# Antibody variants against a bacterial endonuclease domain

The target is an endonuclease domain-containing protein from Alphaproteobacteria, possibly one domain of a longer chain. Its site spans helices, strands and loops, mixing acidic side chains with hydrophobic patches.

Target sequence: MTPQEVELWVQLKYLNRHGHHFRRQVAIDGYIVDFAEFGQKLIIEVDGSQHGFAKGEASDRIRDAYFFEAGFRVLRFWNNEVDRNMDGVFDTVLAALPPSGAPGSRPGSPPSPQRGKD

The binder is an antibody Fv whose heavy chain (HC) and light chain (LC) are each numbered sequentially.

Starting design: VH: QVQLVQSGAEVKKPGASVKVSCKASGYTFTDYYMHWVRQAPGQGLEWMGYIRTVIGKGKYHQNFKDRVTMTRDTSISTAYMELSRLRSDDTAVYYCARSLEQQSPYEGMAYWGQGTTVTVSS VL: DIVMSQSPSSLSASVGDRVTITCKSSQSIYNQNYGQNLLAWYQQKPGKSPKLLIYWASTRASGVPDRFSGSGSGTDFTLTISSLQPEDFATYYCQQSFNGYTFGQGTKLEIK

Here is the predicted structure of the unmutated complex.
């Protein structure tokens, strides 16, 4: 795992103590993803290089389309977001999860982030 | 329906601490972030931080990180902000504010308490 | 820290005028997972708590009149009031939520 993935994993382990089940370096149908929470069908990717958007975007679209068809939601963070804005990364992850401890006791989850490169 | 009721005005000496409470009603307290924002007389709004009420973990603005503690008590739906080592320039109205959406800070602060005036004078 | 710079600091206008207030962030506040610029606008009248007007740069909060609109992207944002009403004389703040929750310094809108 990269240093940024190690830092993010510390945060996800904290969420696991609060009723979630994140796993790291997860194999899904021939793909390896950085993190997954299967109960919520949530994948989290930490992408290398602050400027890999052109090449990484094309590869990410193919993977994202595959996971979308399999019912997964994918969150992506750049390494510099993890380094400089871990609180924002954590908040984005938390917003994609149901309120802890009470599945079905709350109306709806928070609005899902829009998937895309725009 | 959503209501945030803050504790009353406080007068403090420099070097003291103040703890402001914010009691929430009309919604599920742990579903939403609680922010703290202050406003000195005649000045603009200053964000101090928030607490993620579901897990009890706060994020503080750099200017306050060494002096502020944000906590909550889920059994009474109440958030707290404690500011230590008070200075005269901490004289302000202190607001609690709830996020618009569940478990998300990104849609702004939709519901505000009435404000608590804290006066710090020697 | 992301600095939010509002312009102008104050302005005078008449009822019925179109008013434009700008807000500039020191860096992009676009969140790719939300597909949104994380910018909010608030109105505050003297002695009152702030009121949320706009979030995600251009989405009006519930109950906010159509004359309020927000626009912009990246680092440059604008609040427009298309036809001022007497109740619109107030101080307006922008606020980013990309990293922390920093406010602009405010724009005081006064009657001419």
């Amino acid at each position: 795992m990269t240093p940024q993935e190690v830092e993010l994993w510390v945060q996800l382990k904290y969420l696991n103590r609060h009723g979630h089940h994140f796993r790291r370096q997860v194999a899904i149908d021939g793909y390896i993803v950085d993190f997954a929470e299967f109960g919520q069908k949530l994948i989290i990717e930490v992408d290398g290089s602050q400027h890999g958007f052109a090449k990484g975007e094309a590869s990410d679209r193919i993977r994202d389309a595959y996971f979308f068809e399999a019912g997964f939601r994918v969150l992506r963070f750049w390494n510099n977001e993890v380094d400089r804005n871990m609180d924002g990364v954590f908040d984005t992850v938390l917003a994609a999860l149901p309120p802890s401890g009470a599945p079905g006791s709350r109306p709806g989850s928070p609005p899902s982030p829009q998937r895309g490169k725009d | 329906q959503v209501q945030l009721v803050q504790s009353g005005a406080e007068v403090k000496k420099p070097g003291a601490s103040v703890k402001v409470s914010c009691k929430a009603s009309g919604y599920t307290f742990t579903d939403y972030y609680m922010h703290w924002v202050r406003q000195a007389p005649g000045q603009g709004l200053e964000w101090m931080g928030y607490i993620r009420t579901v897990i009890g973990k706060g994020k503080y603005h750099q200017n306050f990180k060494d002096r502020v503690t944000m906590t909550r008590d889920t059994s009474i739906s109440t958030a707290y902000m404690e500011l230590s080592r008070l200075r005269s320039d901490d004289t302000a109205v202190y607001y609690c504010a709830r996020s618009l959406e569940q478990q998300s800070p990104y849609e702004g602060m939709a519901y505000w308490g009435q404000g608590t005036t804290v006066t710090v004078s020697s | 820290d992301i600095v939010m710079s509002q312009s102008p600091s104050s302005l005078s206008a008449s009822v019925g005028d179109r008013v434009t207030i700008t807000c500039k962030s020191s860096q992009s506040i676009y969140n790719q997972n939300y597909g949104q610029n994380l910018l909010a606008w608030y109105q505050q009248k003297p002695g009152k708590s702030p009121k949320l007007l706009i979030y995600w740069a251009s989405t009006r909060a519930s109950g906010v009149p159509d004359r309020f609109s927000g626009s912009g992207s990246g680092t440059d944002f604008t609040l427009t009031i298309s036809s001022l009403q007497p109740e619109d004389f107030a101080t307006y703040y922008c606020q980013q939520s990309f990293n922390g929750y920093t406010f602009g310094q405010g724009t005081k809108l006064e009657i001419k």

All structures and binding effects described here come from computation rather than experiment.

## Variant 1

Problem: HC R52 forms salt bridges with target D87 and D91 and lies against F90, while LC N99 touches target N85. What follows from HC R52V with LC N99E?

Solution: Computed binding goes down, and no reliable pose emerges. Losing the salt bridges is a plausible cause, though the two changes are not separated here.

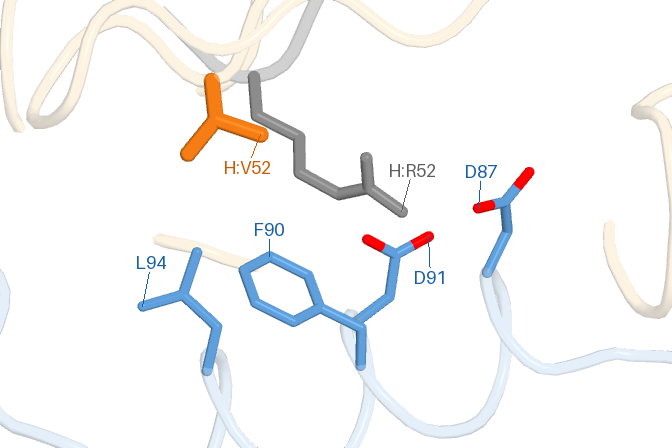
HC R52V near target D87, F90 and D91, with the old side chain gray, the new one orange and target residues blue. Throughout, dashed lines are the polar contacts of just the one model drawn; the text goes by what most predictions agree on, which may be fewer bonds.

## Variant 2

Problem: HC Q103 hydrogen-bonds to the backbone of target L94, A95, L97 and P98, while HC F29 has no stable contact. How does HC F29I with HC Q103N fare?

Solution: Predicted binding is essentially unchanged. The shorter asparagine keeps only the backbone-to-backbone bond with target A95. New packing, by HC V54 on target L94 and HC Q102 on target P99, may compensate.

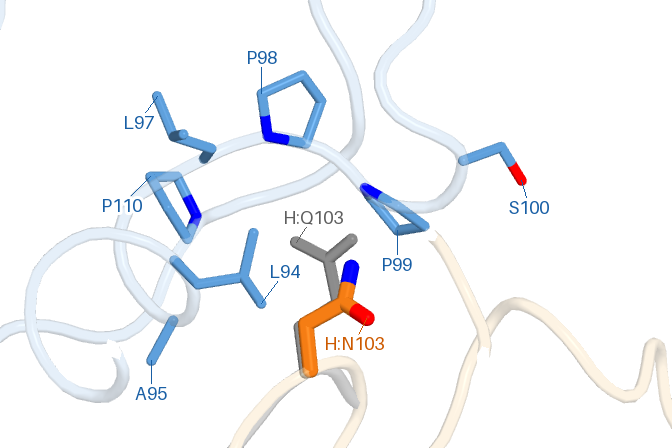
HC Q103N beside target L94, A95 and P99.

## Variant 3

Problem: HC K59 rests against target D87. What does reversing its charge with K59E do?

Solution: The calculation strongly disfavors it and cannot place the antibody reliably. Glutamate probably repels the neighboring aspartate.

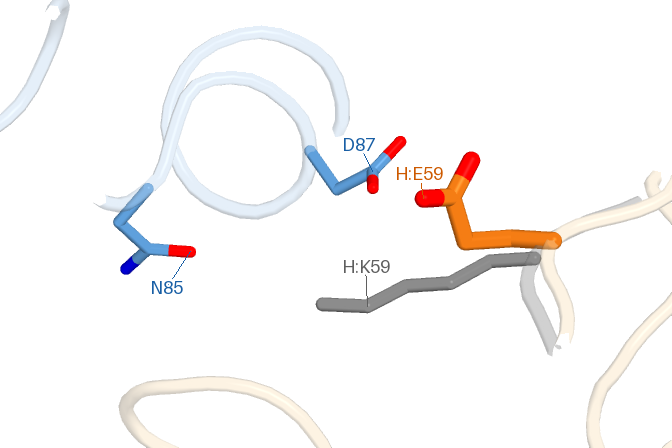
HC K59E, overlaid on the earlier pose, near target N85 and D87.

## Variant 4

Problem: HC I55, in CDR-H2, sits against target Y14, H18 and F90. What happens with I55P?

Solution: Computed binding stays about level. Proline still meets target Y14 and H18, suggesting that this position's contact with F90 is dispensable.

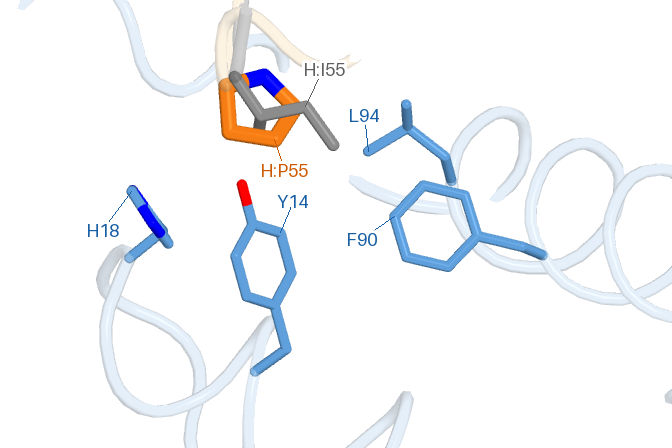
HC I55P with target Y14, H18 and F90.

## Variant 5

Problem: LC N33 touches target L75 and T92 and hydrogen-bonds to the R76 backbone. How does N33W compare?

Solution: Predicted binding is reduced, and the pose becomes uncertain. Tryptophan is probably too bulky to reproduce asparagine's fit against the target strand.

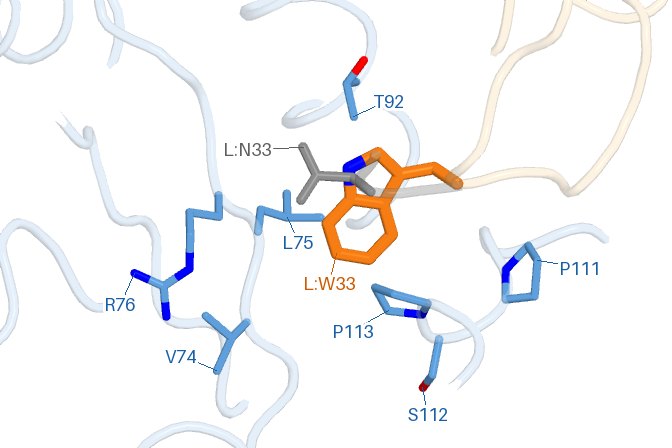
LC N33W near target L75, R76 and T92.

## Variant 6

Problem: LC N31, in CDR-L1, grazes target T92. What is the effect of N31Y?

Solution: Computed binding goes up sharply, and this variant replaces the start as the current lead. Tyrosine both packs against target T92 and hydrogen-bonds to it, so its longer reach likely explains the gain. As the pose shifts, HC Q102 meets target P99, LC Q32 loses its bond to target R76, and LC F98 and N99 release target N85.

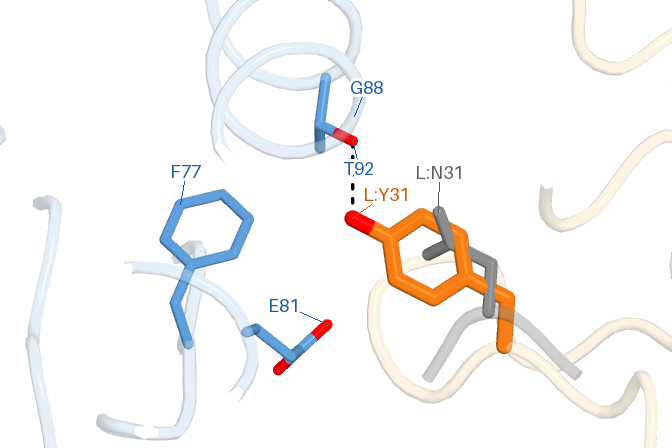
LC N31Y beside target F77, G88 and T92.

## Variant 7

Problem: LC W56, in CDR-L2, lies against target P113. What comes of W56I?

Solution: It scores below the current lead. Isoleucine makes no lasting contact, and HC Y106 stops packing against target T92, although the HC I55 backbone gains a bond to target Y14. The broad indole ring may offer proline a surface that isoleucine cannot.

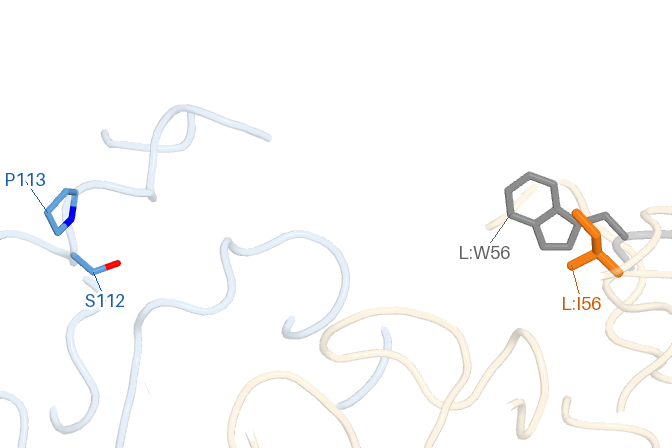
LC W56I with target S112 and P113.

## Variant 8

Problem: HC Y106 covers target D91 and T92, hydrogen-bonding to T92 and the G88 backbone. HC Y27 has no persistent contact. What do HC Y27K and Y106N do together?

Solution: They are expected to reduce affinity. Neither new residue holds the target, though the pose moves and LC F98 and N99 regain target N85. Removing the aromatic ring from the helix is the likelier cause, but HC Y27K may contribute.

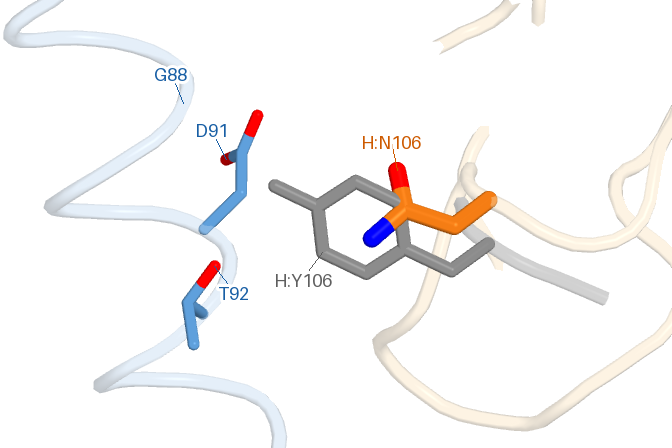
HC Y106N near target G88, D91 and T92.

## Variant 9

Problem: HC R52 pairs with target D87 and D91 and touches F90. How does R52S alone fare?

Solution: Predicted binding is greatly reduced, with no dependable pose. Serine, like valine earlier, lacks the length and positive charge that these aspartates appear to need.

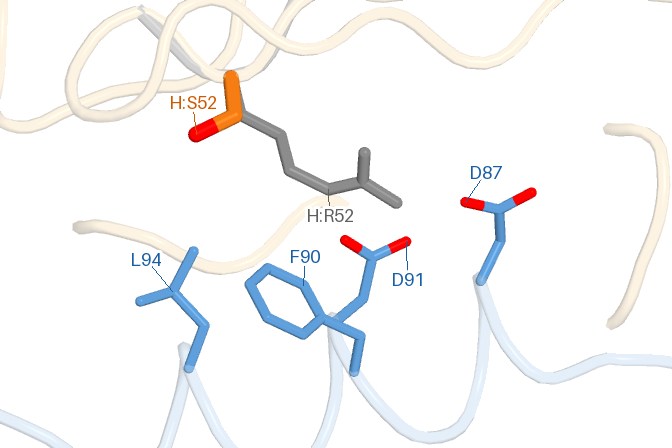
HC R52S, placed on the earlier pose, beside target D87, F90 and D91.

## Variant 10

Problem: In the current lead, LC Q32 brushes target W78. What does Q32R do?

Solution: Predicted binding is improved, and the change is carried forward. In a shifted pose, arginine lies along target R76 and W78, hydrogen-bonds to the R76 backbone and forms a salt bridge with D47. Fuller contact with this strand probably accounts for the benefit.

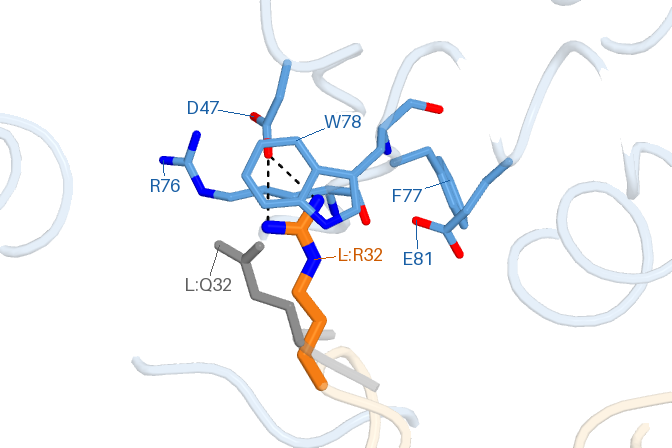
LC Q32R with target D47, R76 and W78.

## Variant 11

Problem: HC I55 contacts target Y14, H18 and F90, while HC Y106 hydrogen-bonds to target G88 and T92. What results from combining HC I55L and Y106F?

Solution: The pair is favored by the calculation and joins the current lead. Leucine keeps the same partners, and phenylalanine covers target G88, D91 and T92 without hydrogen bonds. LC N99 regains target N85, while HC R52 loses a bond to the target D87 backbone. The tyrosine hydroxyl seems unnecessary, but neither change can be credited alone.

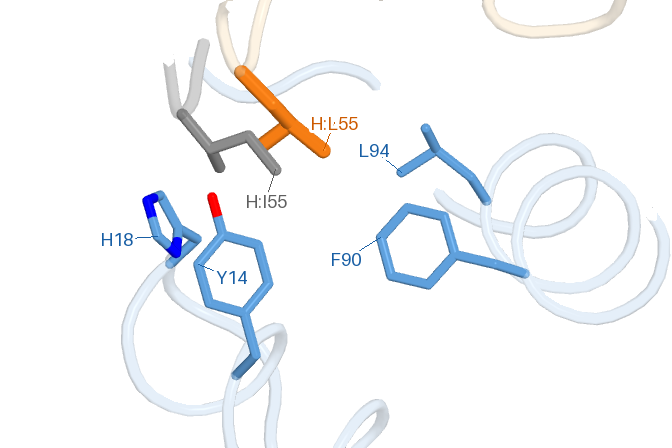
HC I55L beside target Y14, H18 and F90.

## Variant 12

Problem: HC Y33 hydrogen-bonds to target D91 and packs against D91 and L94. HC Q103 bonds to the backbone of target L94, A95 and L97. How does HC Y33I with HC Q103M compare?

Solution: Computed binding goes down. Isoleucine hardly reaches target D91 and methionine only leans on L94, although HC R52 recovers its bond to the target D87 backbone. Lost hydrogen bonds and packing probably matter, with each change's share unresolved.

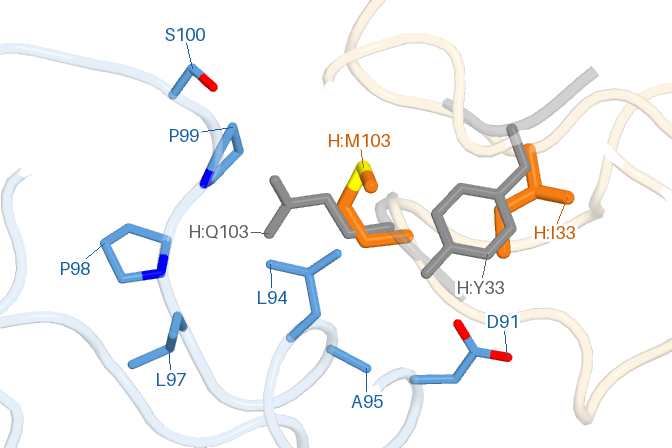
HC Y33I and Q103M near target D91, L94 and L97.

## Variant 13

Problem: HC K59 now hydrogen-bonds to target N85 and touches D87. What happens with K59R?

Solution: Predicted binding is about the same, so lysine stays. Arginine keeps both contacts and adds a salt bridge to target D87, while HC K57 meets target F90 and LC F98 bonds to target N85. These extra contacts do not explain the flat result.

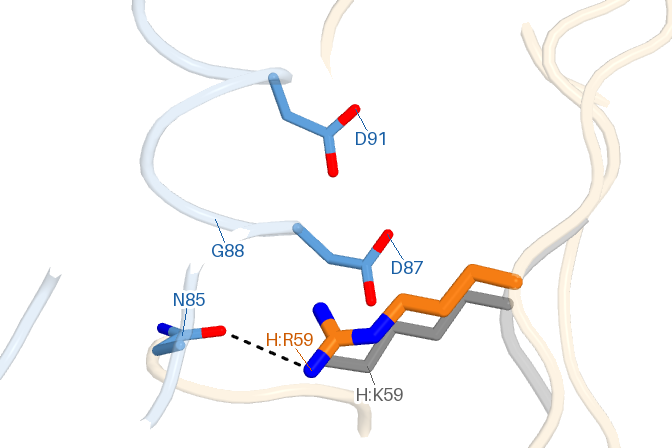
HC K59R with target N85 and D87.

## Variant 14

Problem: HC F106 lies over target G88, D91 and T92, and LC Y34 skims target A95. What follows from HC F106D with LC Y34V?

Solution: The variant scores far below the current lead and has no trustworthy pose. Replacing a ring with a negative charge beside target D91 is a likely cause, though the LC change could add to it.

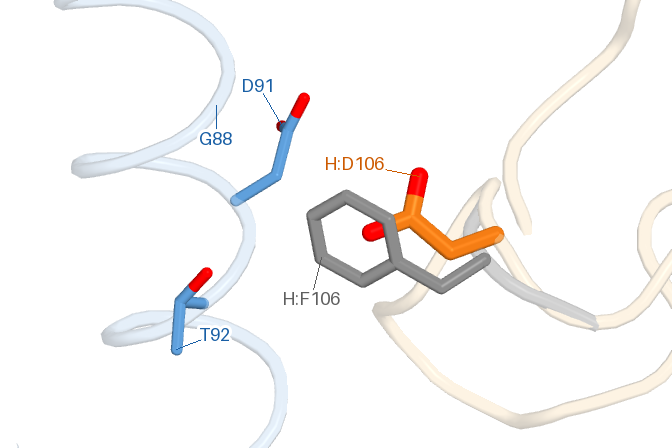
HC F106D, superimposed on the earlier pose, near target G88, D91 and T92.

## Variant 15

Problem: HC E101, in CDR-H3, has no consistent target partner. What is the effect of E101A?

Solution: Computed binding hardly moves, and the change is not kept. The pose shifts and alanine only grazes target R115, suggesting a peripheral position.

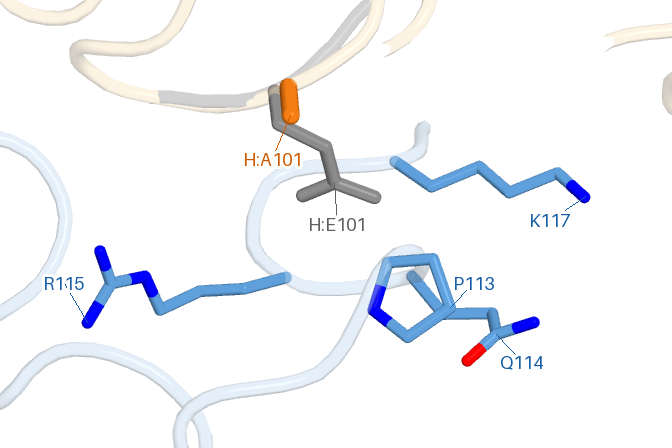
HC E101A near target R115 and K117.

## Variant 16

Problem: HC K59 contacts target N85 and D87. How does K59H fare?

Solution: It scores level with the current lead, which stands. Histidine touches and hydrogen-bonds to target D87, while HC K57 gains target F90 and LC F98 gains target N85. A hydrogen-bond donor may suffice here without a full positive charge.

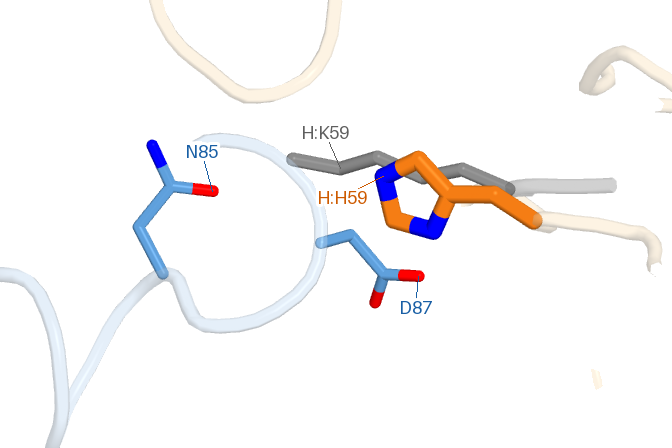
HC K59H beside target N85 and D87.

## Variant 17

Problem: LC R32 forms a salt bridge with target D47 and lies along R76 and W78. What does R32Y do?

Solution: Predicted binding is roughly unchanged, and arginine remains. Tyrosine keeps the packing and the bond to the target R76 backbone, so the salt bridge appears optional. Elsewhere, HC Q102 gains target P99 and LC N33 loses target L75.

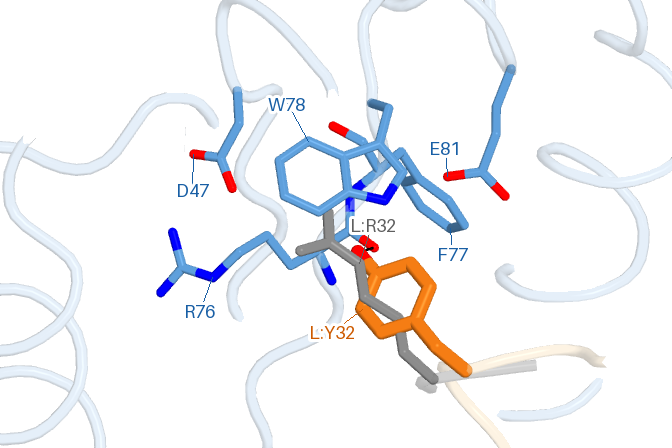
LC R32Y with target D47, R76 and W78.

## What the predictions favor

The best design is variant 11, carrying LC N31Y and Q32R with HC I55L and Y106F. Its predicted binding is far above that of the start, and its interface is modelled with confidence.

Final design: VH: QVQLVQSGAEVKKPGASVKVSCKASGYTFTDYYMHWVRQAPGQGLEWMGYIRTVLGKGKYHQNFKDRVTMTRDTSISTAYMELSRLRSDDTAVYYCARSLEQQSPFEGMAYWGQGTTVTVSS VL: DIVMSQSPSSLSASVGDRVTITCKSSQSIYYRNYGQNLLAWYQQKPGKSPKLLIYWASTRASGVPDRFSGSGSGTDFTLTISSLQPEDFATYYCQQSFNGYTFGQGTKLEIK

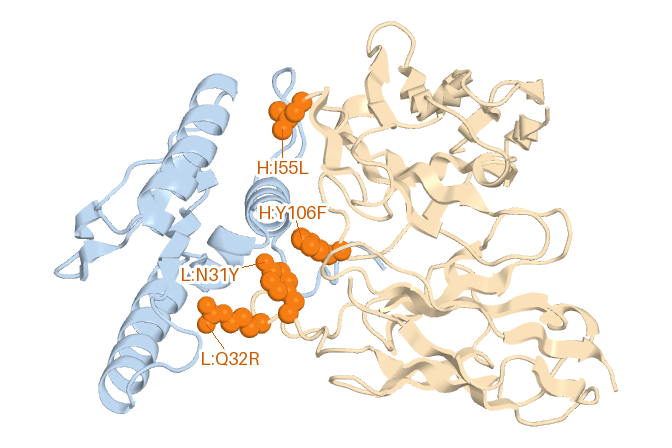
The final complex, with the target pale blue, the binder pale orange and side chains that differ from the start as orange spheres.

The predictions favor a binder centered on the target helix running from D87 to A95. HC R52 supplies a long, positive side chain for its aspartates, and HC Y33 and Y50 add hydrogen bonds to target D91. An aromatic ring at HC 106 and tyrosine at LC 31 suit the surface around target T92.

Along the neighboring strand, the calculation prefers a large residue at LC 32, either arginine or tyrosine, and compact asparagine over tryptophan at LC 33. It also prefers tryptophan to isoleucine at LC 56. There is more freedom at HC 55, which accepts several nonpolar residues, at HC 101, and at HC 59, where lysine, arginine and histidine perform alike.

The changes to avoid, by these predictions, are shortening HC R52, placing an acid at HC 59 and, on the evidence of paired changes, replacing the ring at HC 106 with a small polar or acidic residue.